Designing a minibinder against a Paenibacillus YutD family protein

Our target is a YutD family protein from Paenibacillus.

Target sequence: MIQIGGRTYELIQNYKNAWDAEAFKQRYSEVLDRYDYILGDWGYEKLRLKGFLRDNHPKANRDTAFSGITDYINEYCNFGCAYFVLQKTKDARDNKEHKEPREQKGSSKASASPSPENASEQL

Starting binder sequence: QPPISKAEFENVFDLLETRVFRKYGGKNVSFEDALREAQKIAPFFSLKTLRAIARAILKKLAQ

Here is the predicted structure of the unmutated complex.
């Protein structure tokens, strides 16, 4: 579990032991917070960080979608270089983000309990 | 000049340099080509920042 910029990330890939927390902190910037994943590679002697979005993200495209990460590595990272991938998770302090379409209680009549709020199934 | 931190600028510069070299071999790169590639790899940066990075790449390639 990695925390930076008020966000929490999980290290989901660590090829050739590429992960280096100090180098990551030196290269990280808040703009990376807008992505769902961060690729860090060492293909050219310095750590580089590139963000990727989950494939169903409204702004994902061929250059930012996570499904293109292998092609990106093959095309733009030195062959065989060490790299790592982080996946952003929810901030542990802020597990209630946002606009709930229904209040804590706006429901009709409650059947058993108001907990069906998970019906936040709509996005 | 750049509205972002030095580390942030250098990170995107390093990404863009590789991308431009890969696509154009370091030759005949126009400003619009470099800017387009910068927008692809860093779409959340302002256009002003992306232009500054694209100019820096062209200046380096002209050396």
């Amino acid at each position: 579990m990695i925390q930076i910029g008020g966000r929490t990330y999980e290290l989901i890939q660590n090829y050739k032991n590429a992960w280096d927390a100090e180098a990551f902190k030196q290269r990280y910037s808040e703009v990376l917070d807008r992505y769902d994943y961060i690729l860090g590679d060492w293909g050219y002697e310095k750590l580089r960080l590139k963000g990727f979005l989950r494939d169903n993200h409204p702004k994902a495209n061929r250059d930012t979608a996570f499904s293109g990460i292998t092609d990106y590595i093959n095309e733009y990272c030195n062959f065989g270089c060490a790299y790592f991938v982080l996946q952003k998770t929810k901030d542990a302090r802020d597990n209630k983000e946002h606009k709930e379409p229904r209040e804590q209680k706006g429901s009709s009549k409650a059947s058993a309990s108001p907990s069906p709020e998970n019906a936040s199934e709509q996005l | 000049q750049p509205p972002i931190s030095k580390a942030e600028f250098e990170n995107v510069f390093d990404l863009l340099e590789t991308r431009v070299f890969r696509k154009y071999g370091g030759k005949n790169v126009s400003f619009e080509d470099a800017l387009r590639e910068a927008q692809k790899i860093a779409p959340f940066f302002s256009l002003k920042t992306l232009r500054a990075i694209a100019r820096a790449i062209l200046k380096k390639l002209a050396q």

Every structure and every change in binding you meet here is a computed prediction, and none has been measured.

Round 1. We begin with Asp14 to Gln, in the binder's first helix. Asp14 forms salt bridges with the target's Arg27 and Lys46 and rests against its Arg48. Predicted binding under this mutation is severely impaired. The variant cannot be placed reliably on the target, so we have no new contacts to read. Glutamine is longer and neutral, and this basic patch probably needs a negative charge opposite it. The starting design remains our template.

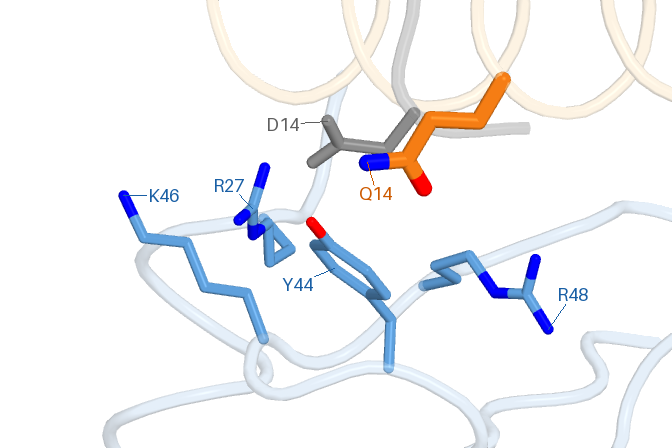
Asp14 to Gln, with the old side chain in gray, the new one in orange, and the target's Arg27, Tyr44, Lys46 and Arg48 in blue. Dashes in these pictures mark polar contacts in a single prediction; the text counts only contacts that most of the models share.

Round 2. Next come Leu15 to Glu and Phe44 to Leu. Leu15, in the first helix, lies across the target's strand residues Arg48 and Lys50, while Phe44, in a binder loop, leans on the target's Arg34 and Tyr35. Predicted affinity after the pair: sharply reduced. Again, no dependable complex emerges. Glutamate might seem a natural partner for two basic residues, but leucine may be using their greasy stems, where a charge is costly to bury. We cannot divide the blame, and we keep neither mutation.

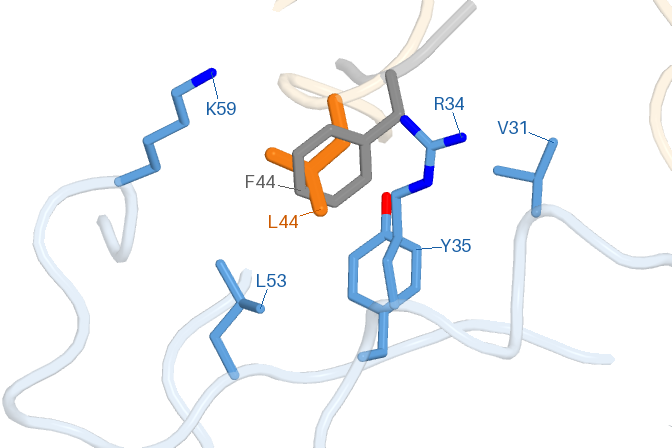
Phe44 to Leu, with the target's Val31, Arg34, Tyr35, Leu53 and Lys59.

Round 3. Now take Arg22 to Asp with Phe44 to Tyr. Arg22, farther along the first helix, hydrogen bonds to the backbone of the target's Glu75 and touches its Tyr76. Phe44 has its ring against the target's Arg34 and Tyr35. This variant loses a great deal of predicted affinity, and its position on the target becomes uncertain. Aspartate cannot donate that hydrogen bond and brings negative charge toward a glutamate, while tyrosine adds a hydroxyl that needs room and a partner. Either could be responsible. The template stands.

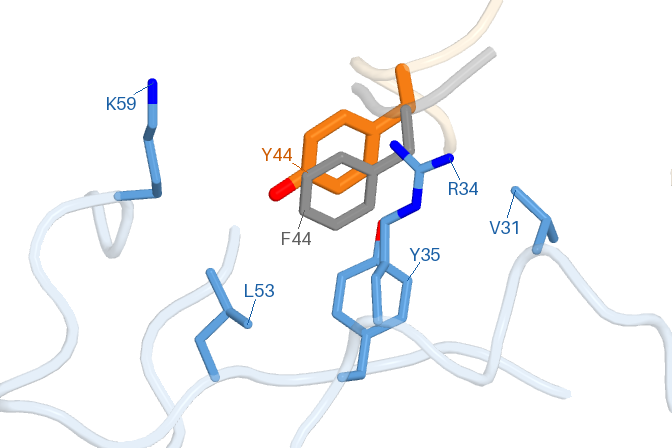
Phe44 to Tyr, beside the target's Val31, Arg34, Tyr35, Leu53 and Lys59.

Round 4. Here we have Asp14 to Val and Phe44 to Ile, at the salt bridges to the target's Arg27 and Lys46 and the ring contact with its Arg34 and Tyr35. Swapping these in is expected to leave a far weaker binder. No trustworthy arrangement is found. Losing the charge could be enough, judging by round 1, although the aromatic ring is gone too. Both mutations are dropped.

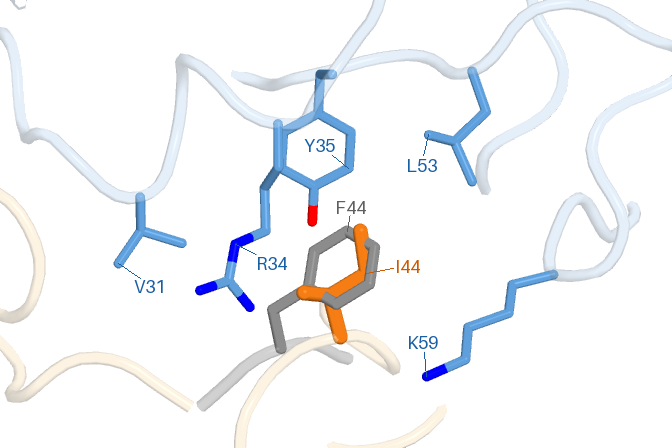
Phe44 to Ile, among the target's Val31, Arg34, Tyr35, Leu53 and Lys59.

Round 5. Phe44 to Met comes alone, replacing the ring that meets the target's Arg34 and Tyr35. The change seems to hurt predicted binding badly. The model cannot settle on a bound position. Methionine is hydrophobic and fairly large, so I infer that shape matters here: a flat, rigid ring can cover an arginine and a tyrosine in a way that a flexible chain may not. We stay with the template.

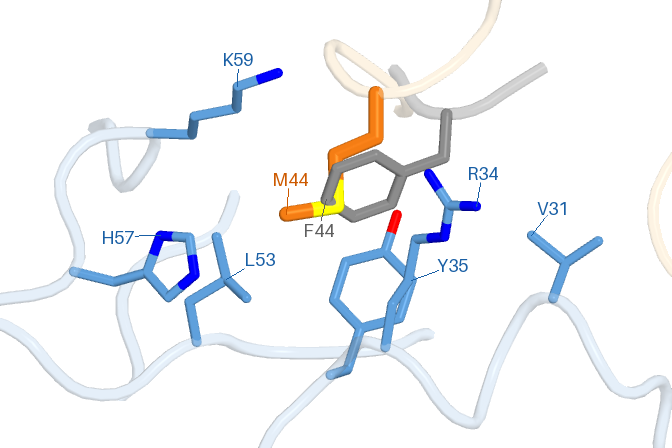
Phe44 to Met, with the target's Val31, Arg34, Tyr35, Leu53, His57 and Lys59.

Round 6. Phe44 to Gly takes away the whole side chain facing the target's Arg34 and Tyr35. Modelled binding is greatly impaired. Gly44 only grazes Arg34, and the binder's Lys40 also loses its contact with the target's Asp63. The ring probably both fills space and steadies this stretch of the binder, so that its removal is felt nearby. Phenylalanine stays.

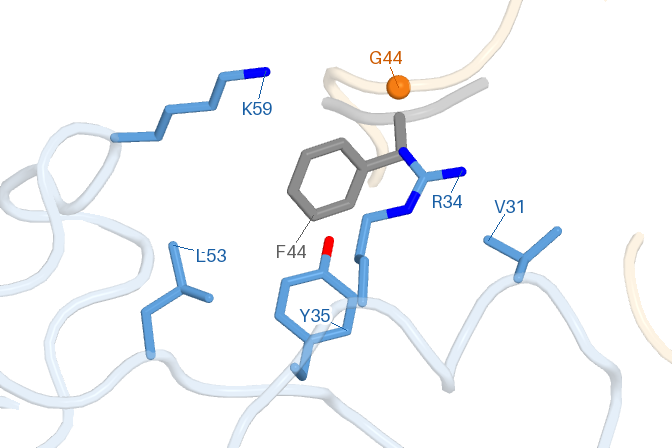
Phe44 to Gly, facing the target's Val31, Arg34, Tyr35, Leu53 and Lys59.

Round 7. Back in the first helix, we try Glu8 to Ile and Asp14 to Asn. Glu8 lies against the target's loop residue Ser29 and hydrogen bonds to it, and Asp14 pairs with the target's Arg27 and Lys46. Computed affinity after these mutations: much reduced. There is no credible complex to inspect. Asparagine keeps roughly the shape of aspartate without its charge, which fits our reading of position 14, but isoleucine may contribute as well. Neither is retained.

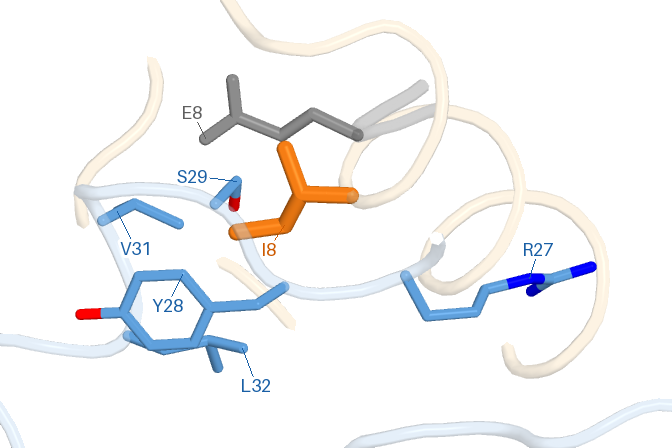
Glu8 to Ile, laid onto the template's pose, near the target's Arg27, Tyr28, Ser29, Val31 and Leu32.

Round 8. Consider Asn11 to Glu. From the first helix, Asn11 nestles against the target's Arg27 and Leu49, hydrogen bonding to Arg27 and to the backbone of Leu49. The Glu11 variant is predicted to lose much of its affinity, and it finds no well-defined place on the target. A neighboring arginine, then, is no guarantee that an acid will fit. The likely explanation is that this spot suits a short amide that can both donate and accept hydrogen bonds, whereas glutamate is longer and only accepts. The template is unchanged.

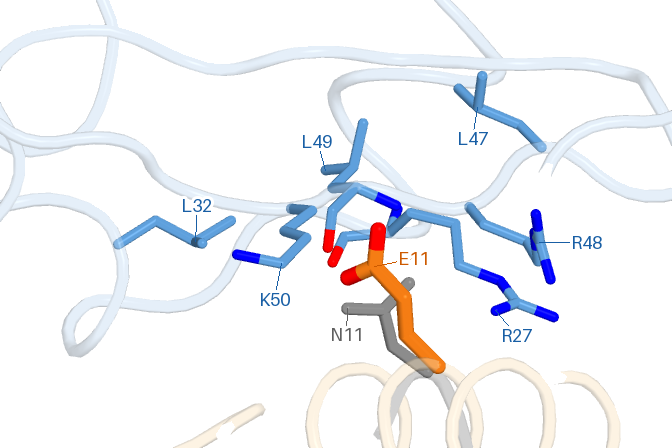
Asn11 to Glu, laid onto the template's pose, with the target's Arg27, Leu32 and Leu47 through Lys50.

Round 9. This round combines Arg22 to Asn with Ile41 to Val. Arg22 reaches the target's Glu75 backbone and Tyr76, and Ile41, in the second helix, just brushes the target's Tyr35. Swapping in the pair should, by prediction, leave a weaker binder. Yet Asn22 keeps both of arginine's contacts, and Val41 skims the target's Tyr35 and Lys50. The contacts do not explain the loss, and we carry neither mutation forward.

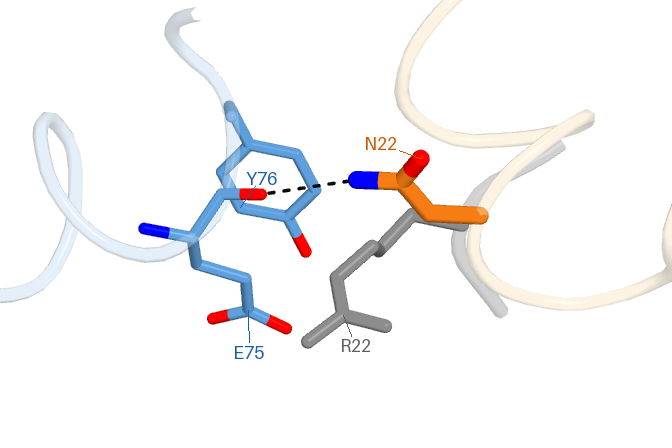
Arg22 to Asn, next to the target's Glu75 and Tyr76.

Round 10. We turn to Phe45 to Leu, in the binder's loop, where the ring rests on Val31 of a target helix. The change seems to help predicted binding. Leu45 touches the same valine, so the contacts alone offer no reason. Perhaps a smaller aliphatic side chain fits more comfortably against it. The Leu45 design becomes the template.

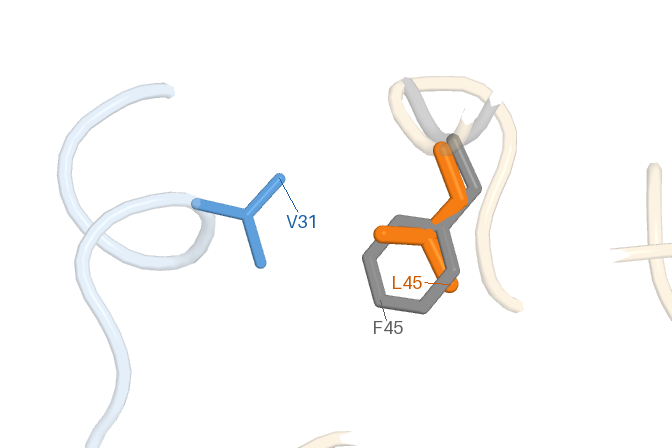
Phe45 to Leu, against the target's Val31.

Round 11. On that template we make Leu15 to Val, shortening the side chain that lies over the target's Arg48 and Lys50. Predicted binding is heavily impaired. Val15 meets the target's Tyr72 and Tyr76 instead. The binder gains hydrogen bonds from Asn11 to the target's Arg27 backbone and from Arg19 to its Tyr76, plus a contact from Phe44 to its Lys59. But the binder's Thr18, Arg22 and Ile41 lose their packing with the target's Tyr44, Tyr76 and Lys50, respectively. In this setting, the helix seems to resettle at a net cost. We keep the template.

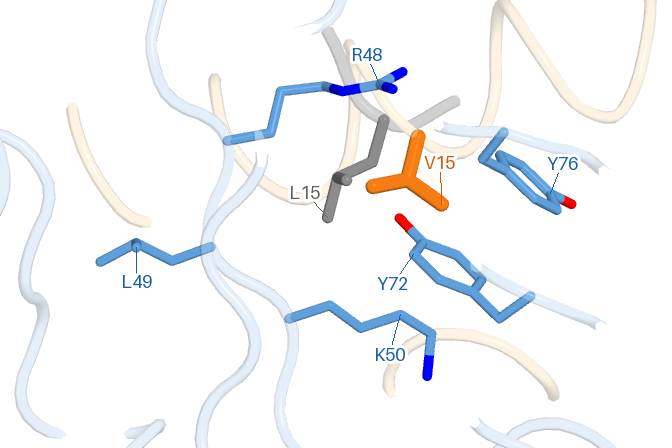
Leu15 to Val, with the target's Arg48, Leu49, Lys50, Tyr72 and Tyr76.

Round 12. Next are Asp14 to Asn and Pro43 to His. Asp14 holds the target's Arg27 and Lys46, and Pro43, in the binder's loop, sits against the target's Thr64. Expected affinity after both: greatly reduced. The binder's placement is too uncertain to interpret. The acid is missing once more, and losing proline may also loosen the loop, though this round cannot separate the two. Both are set aside.

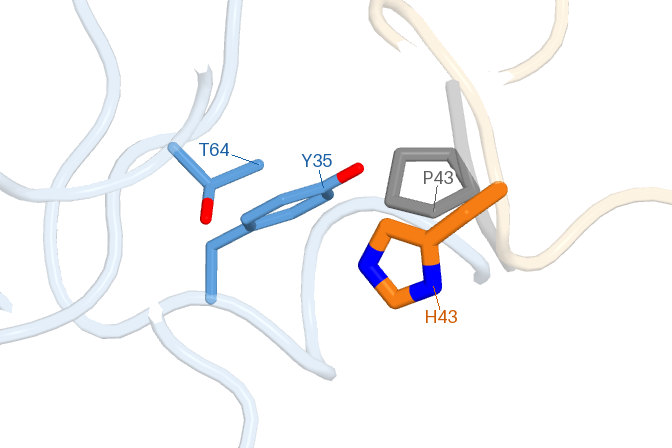
Pro43 to His, laid onto the template's pose, beside the target's Tyr35 and Thr64.

Round 13. Phe44 to Leu returns, now by itself. In the current template, the ring contacts the target's Arg34, Tyr35 and Leu53. The Leu44 variant loses affinity in the prediction. Leucine still reaches Arg34 and Tyr35 and picks up the target's Lys59, but it gives up Leu53, and the binder's Thr18 parts from the target's Tyr76. Leucine appears to be only a partial substitute for the broad ring, so we hold on to Phe44.

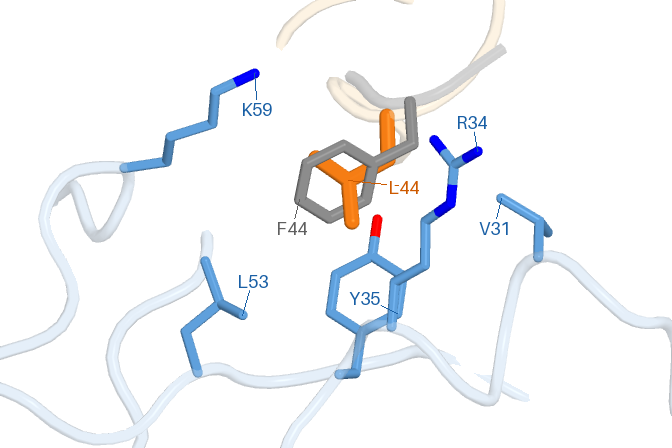
Phe44 to Leu on the Leu45 template, with the target's Val31, Arg34, Tyr35, Leu53 and Lys59.

Round 14. Glu8 to Arg reverses the charge of a residue that now hydrogen bonds to the target's Ser29 and lies against both Ser29 and Val31. Swapping in arginine is predicted to leave a much weaker binder. The binder shifts on the target, Arg8 ends up near the like charge of the target's Arg48, and the binder's Ile41 loses touch with the target's Lys50. A long, positive side chain is probably unwelcome on this already basic surface. The template stays.

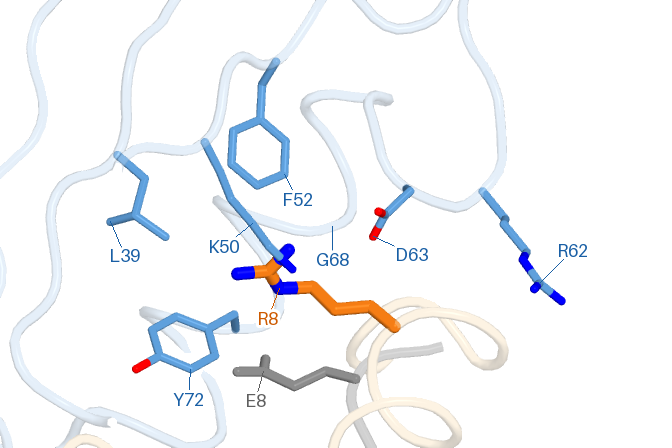
Glu8 to Arg, with the old binder laid onto the new pose, near target residues including Lys50, Arg62, Asp63 and Tyr72.

Round 15. Now we pair Glu8 to Gly with Leu15 to Val. Glu8 contacts the target's Ser29 and Val31, and Leu15 covers its Arg48 and Lys50. Together, the changes seem to help predicted binding. Gly8 hydrogen bonds to Ser29 through its backbone, and Val15 keeps Arg48 and Lys50 while adding the target's Tyr72. The binder's Ile4 now reaches Val31, and its Asn11 leaves the target's Leu49 to hydrogen bond with Ser29 and the Arg27 backbone. Remember that valine alone did badly on this same template. Removing the side chain at position 8 may let the helix settle where valine fits, but we have not seen glycine alone, so the credit belongs to the pair. Both enter the template.

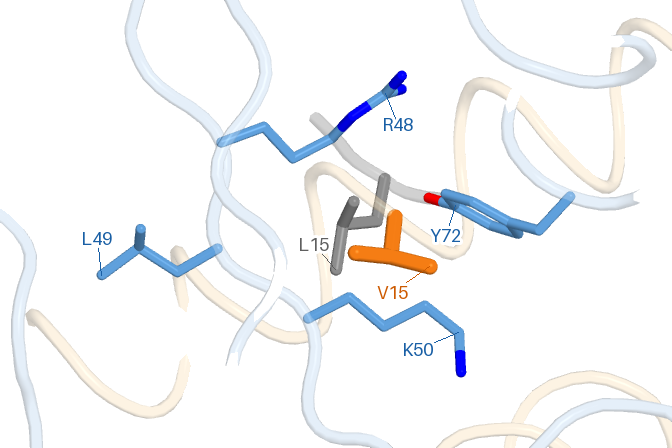
Leu15 to Val in the Gly8 variant, with the target's Arg48, Leu49, Lys50 and Tyr72.

Round 16. We try Ala7 to Met with Val15 to Tyr, both in the first helix. Ala7 makes only glancing contact with the target's Tyr28 and Ser29, and Val15 fits against its Arg48, Lys50 and Tyr72. Computed binding under these mutations is severely impaired, with no reliable bound arrangement. Both side chains grow, and either might crowd the helix off the target. Neither is kept.

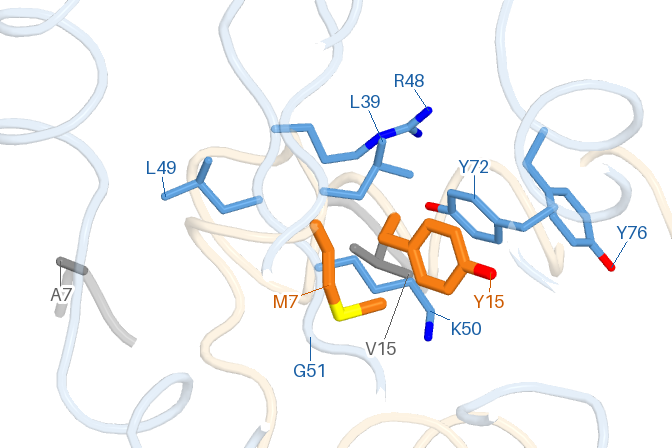
Val15 to Tyr and Ala7 to Met, laid onto the template's pose, with target residues including Arg48, Lys50, Tyr72 and Tyr76.

The best design overall is therefore the one from round 15, carrying Glu8 to Gly, Leu15 to Val and Phe45 to Leu. It is predicted to bind better than the starting design, and its interface is modelled with confidence.

Final binder sequence: QPPISKAGFENVFDVLETRVFRKYGGKNVSFEDALREAQKIAPFLSLKTLRAIARAILKKLAQ

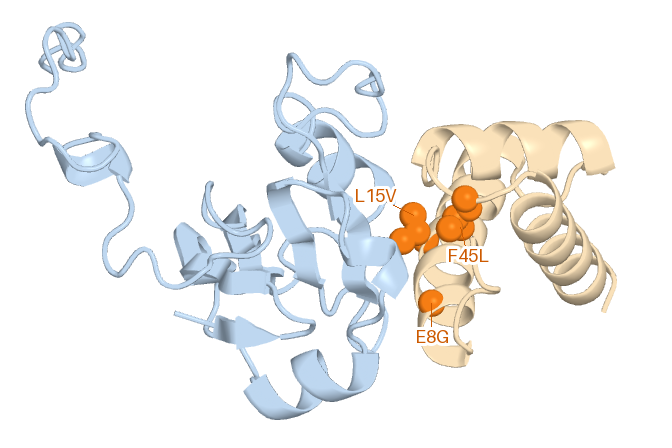
The whole final complex, with the target in pale blue, the binder in pale orange, and the side chains that differ from the start as orange spheres.

So what does this target want? Along the binder's first helix, the predictions favor an acid at position 14, facing the target's Arg27 and Arg48, and a small neutral amide at 11, by its Arg27 and Ser29. They favor a modest aliphatic side chain at 15, over the target's Arg48 and Lys50, with valine succeeding only alongside glycine at 8. Arginine remains the preferred choice at 22, by the target's Glu75 and Tyr76, though it was only ever replaced together with another residue. The binder's Thr18 against the target's Arg48 and tyrosines, and its Arg19 paired with the target's Asp63, also carry the modelled interface but were never varied.

In the binder's loop, the predictions favor phenylalanine at 44, spread across the target's Arg34, Tyr35 and Leu53, and leucine over phenylalanine at 45. They argue against neutralizing Asp14, putting glutamate at 11 or arginine at 8, and giving up the ring at 44. More tentatively, since the evidence comes from paired mutations, they also discourage charge or extra bulk at 15.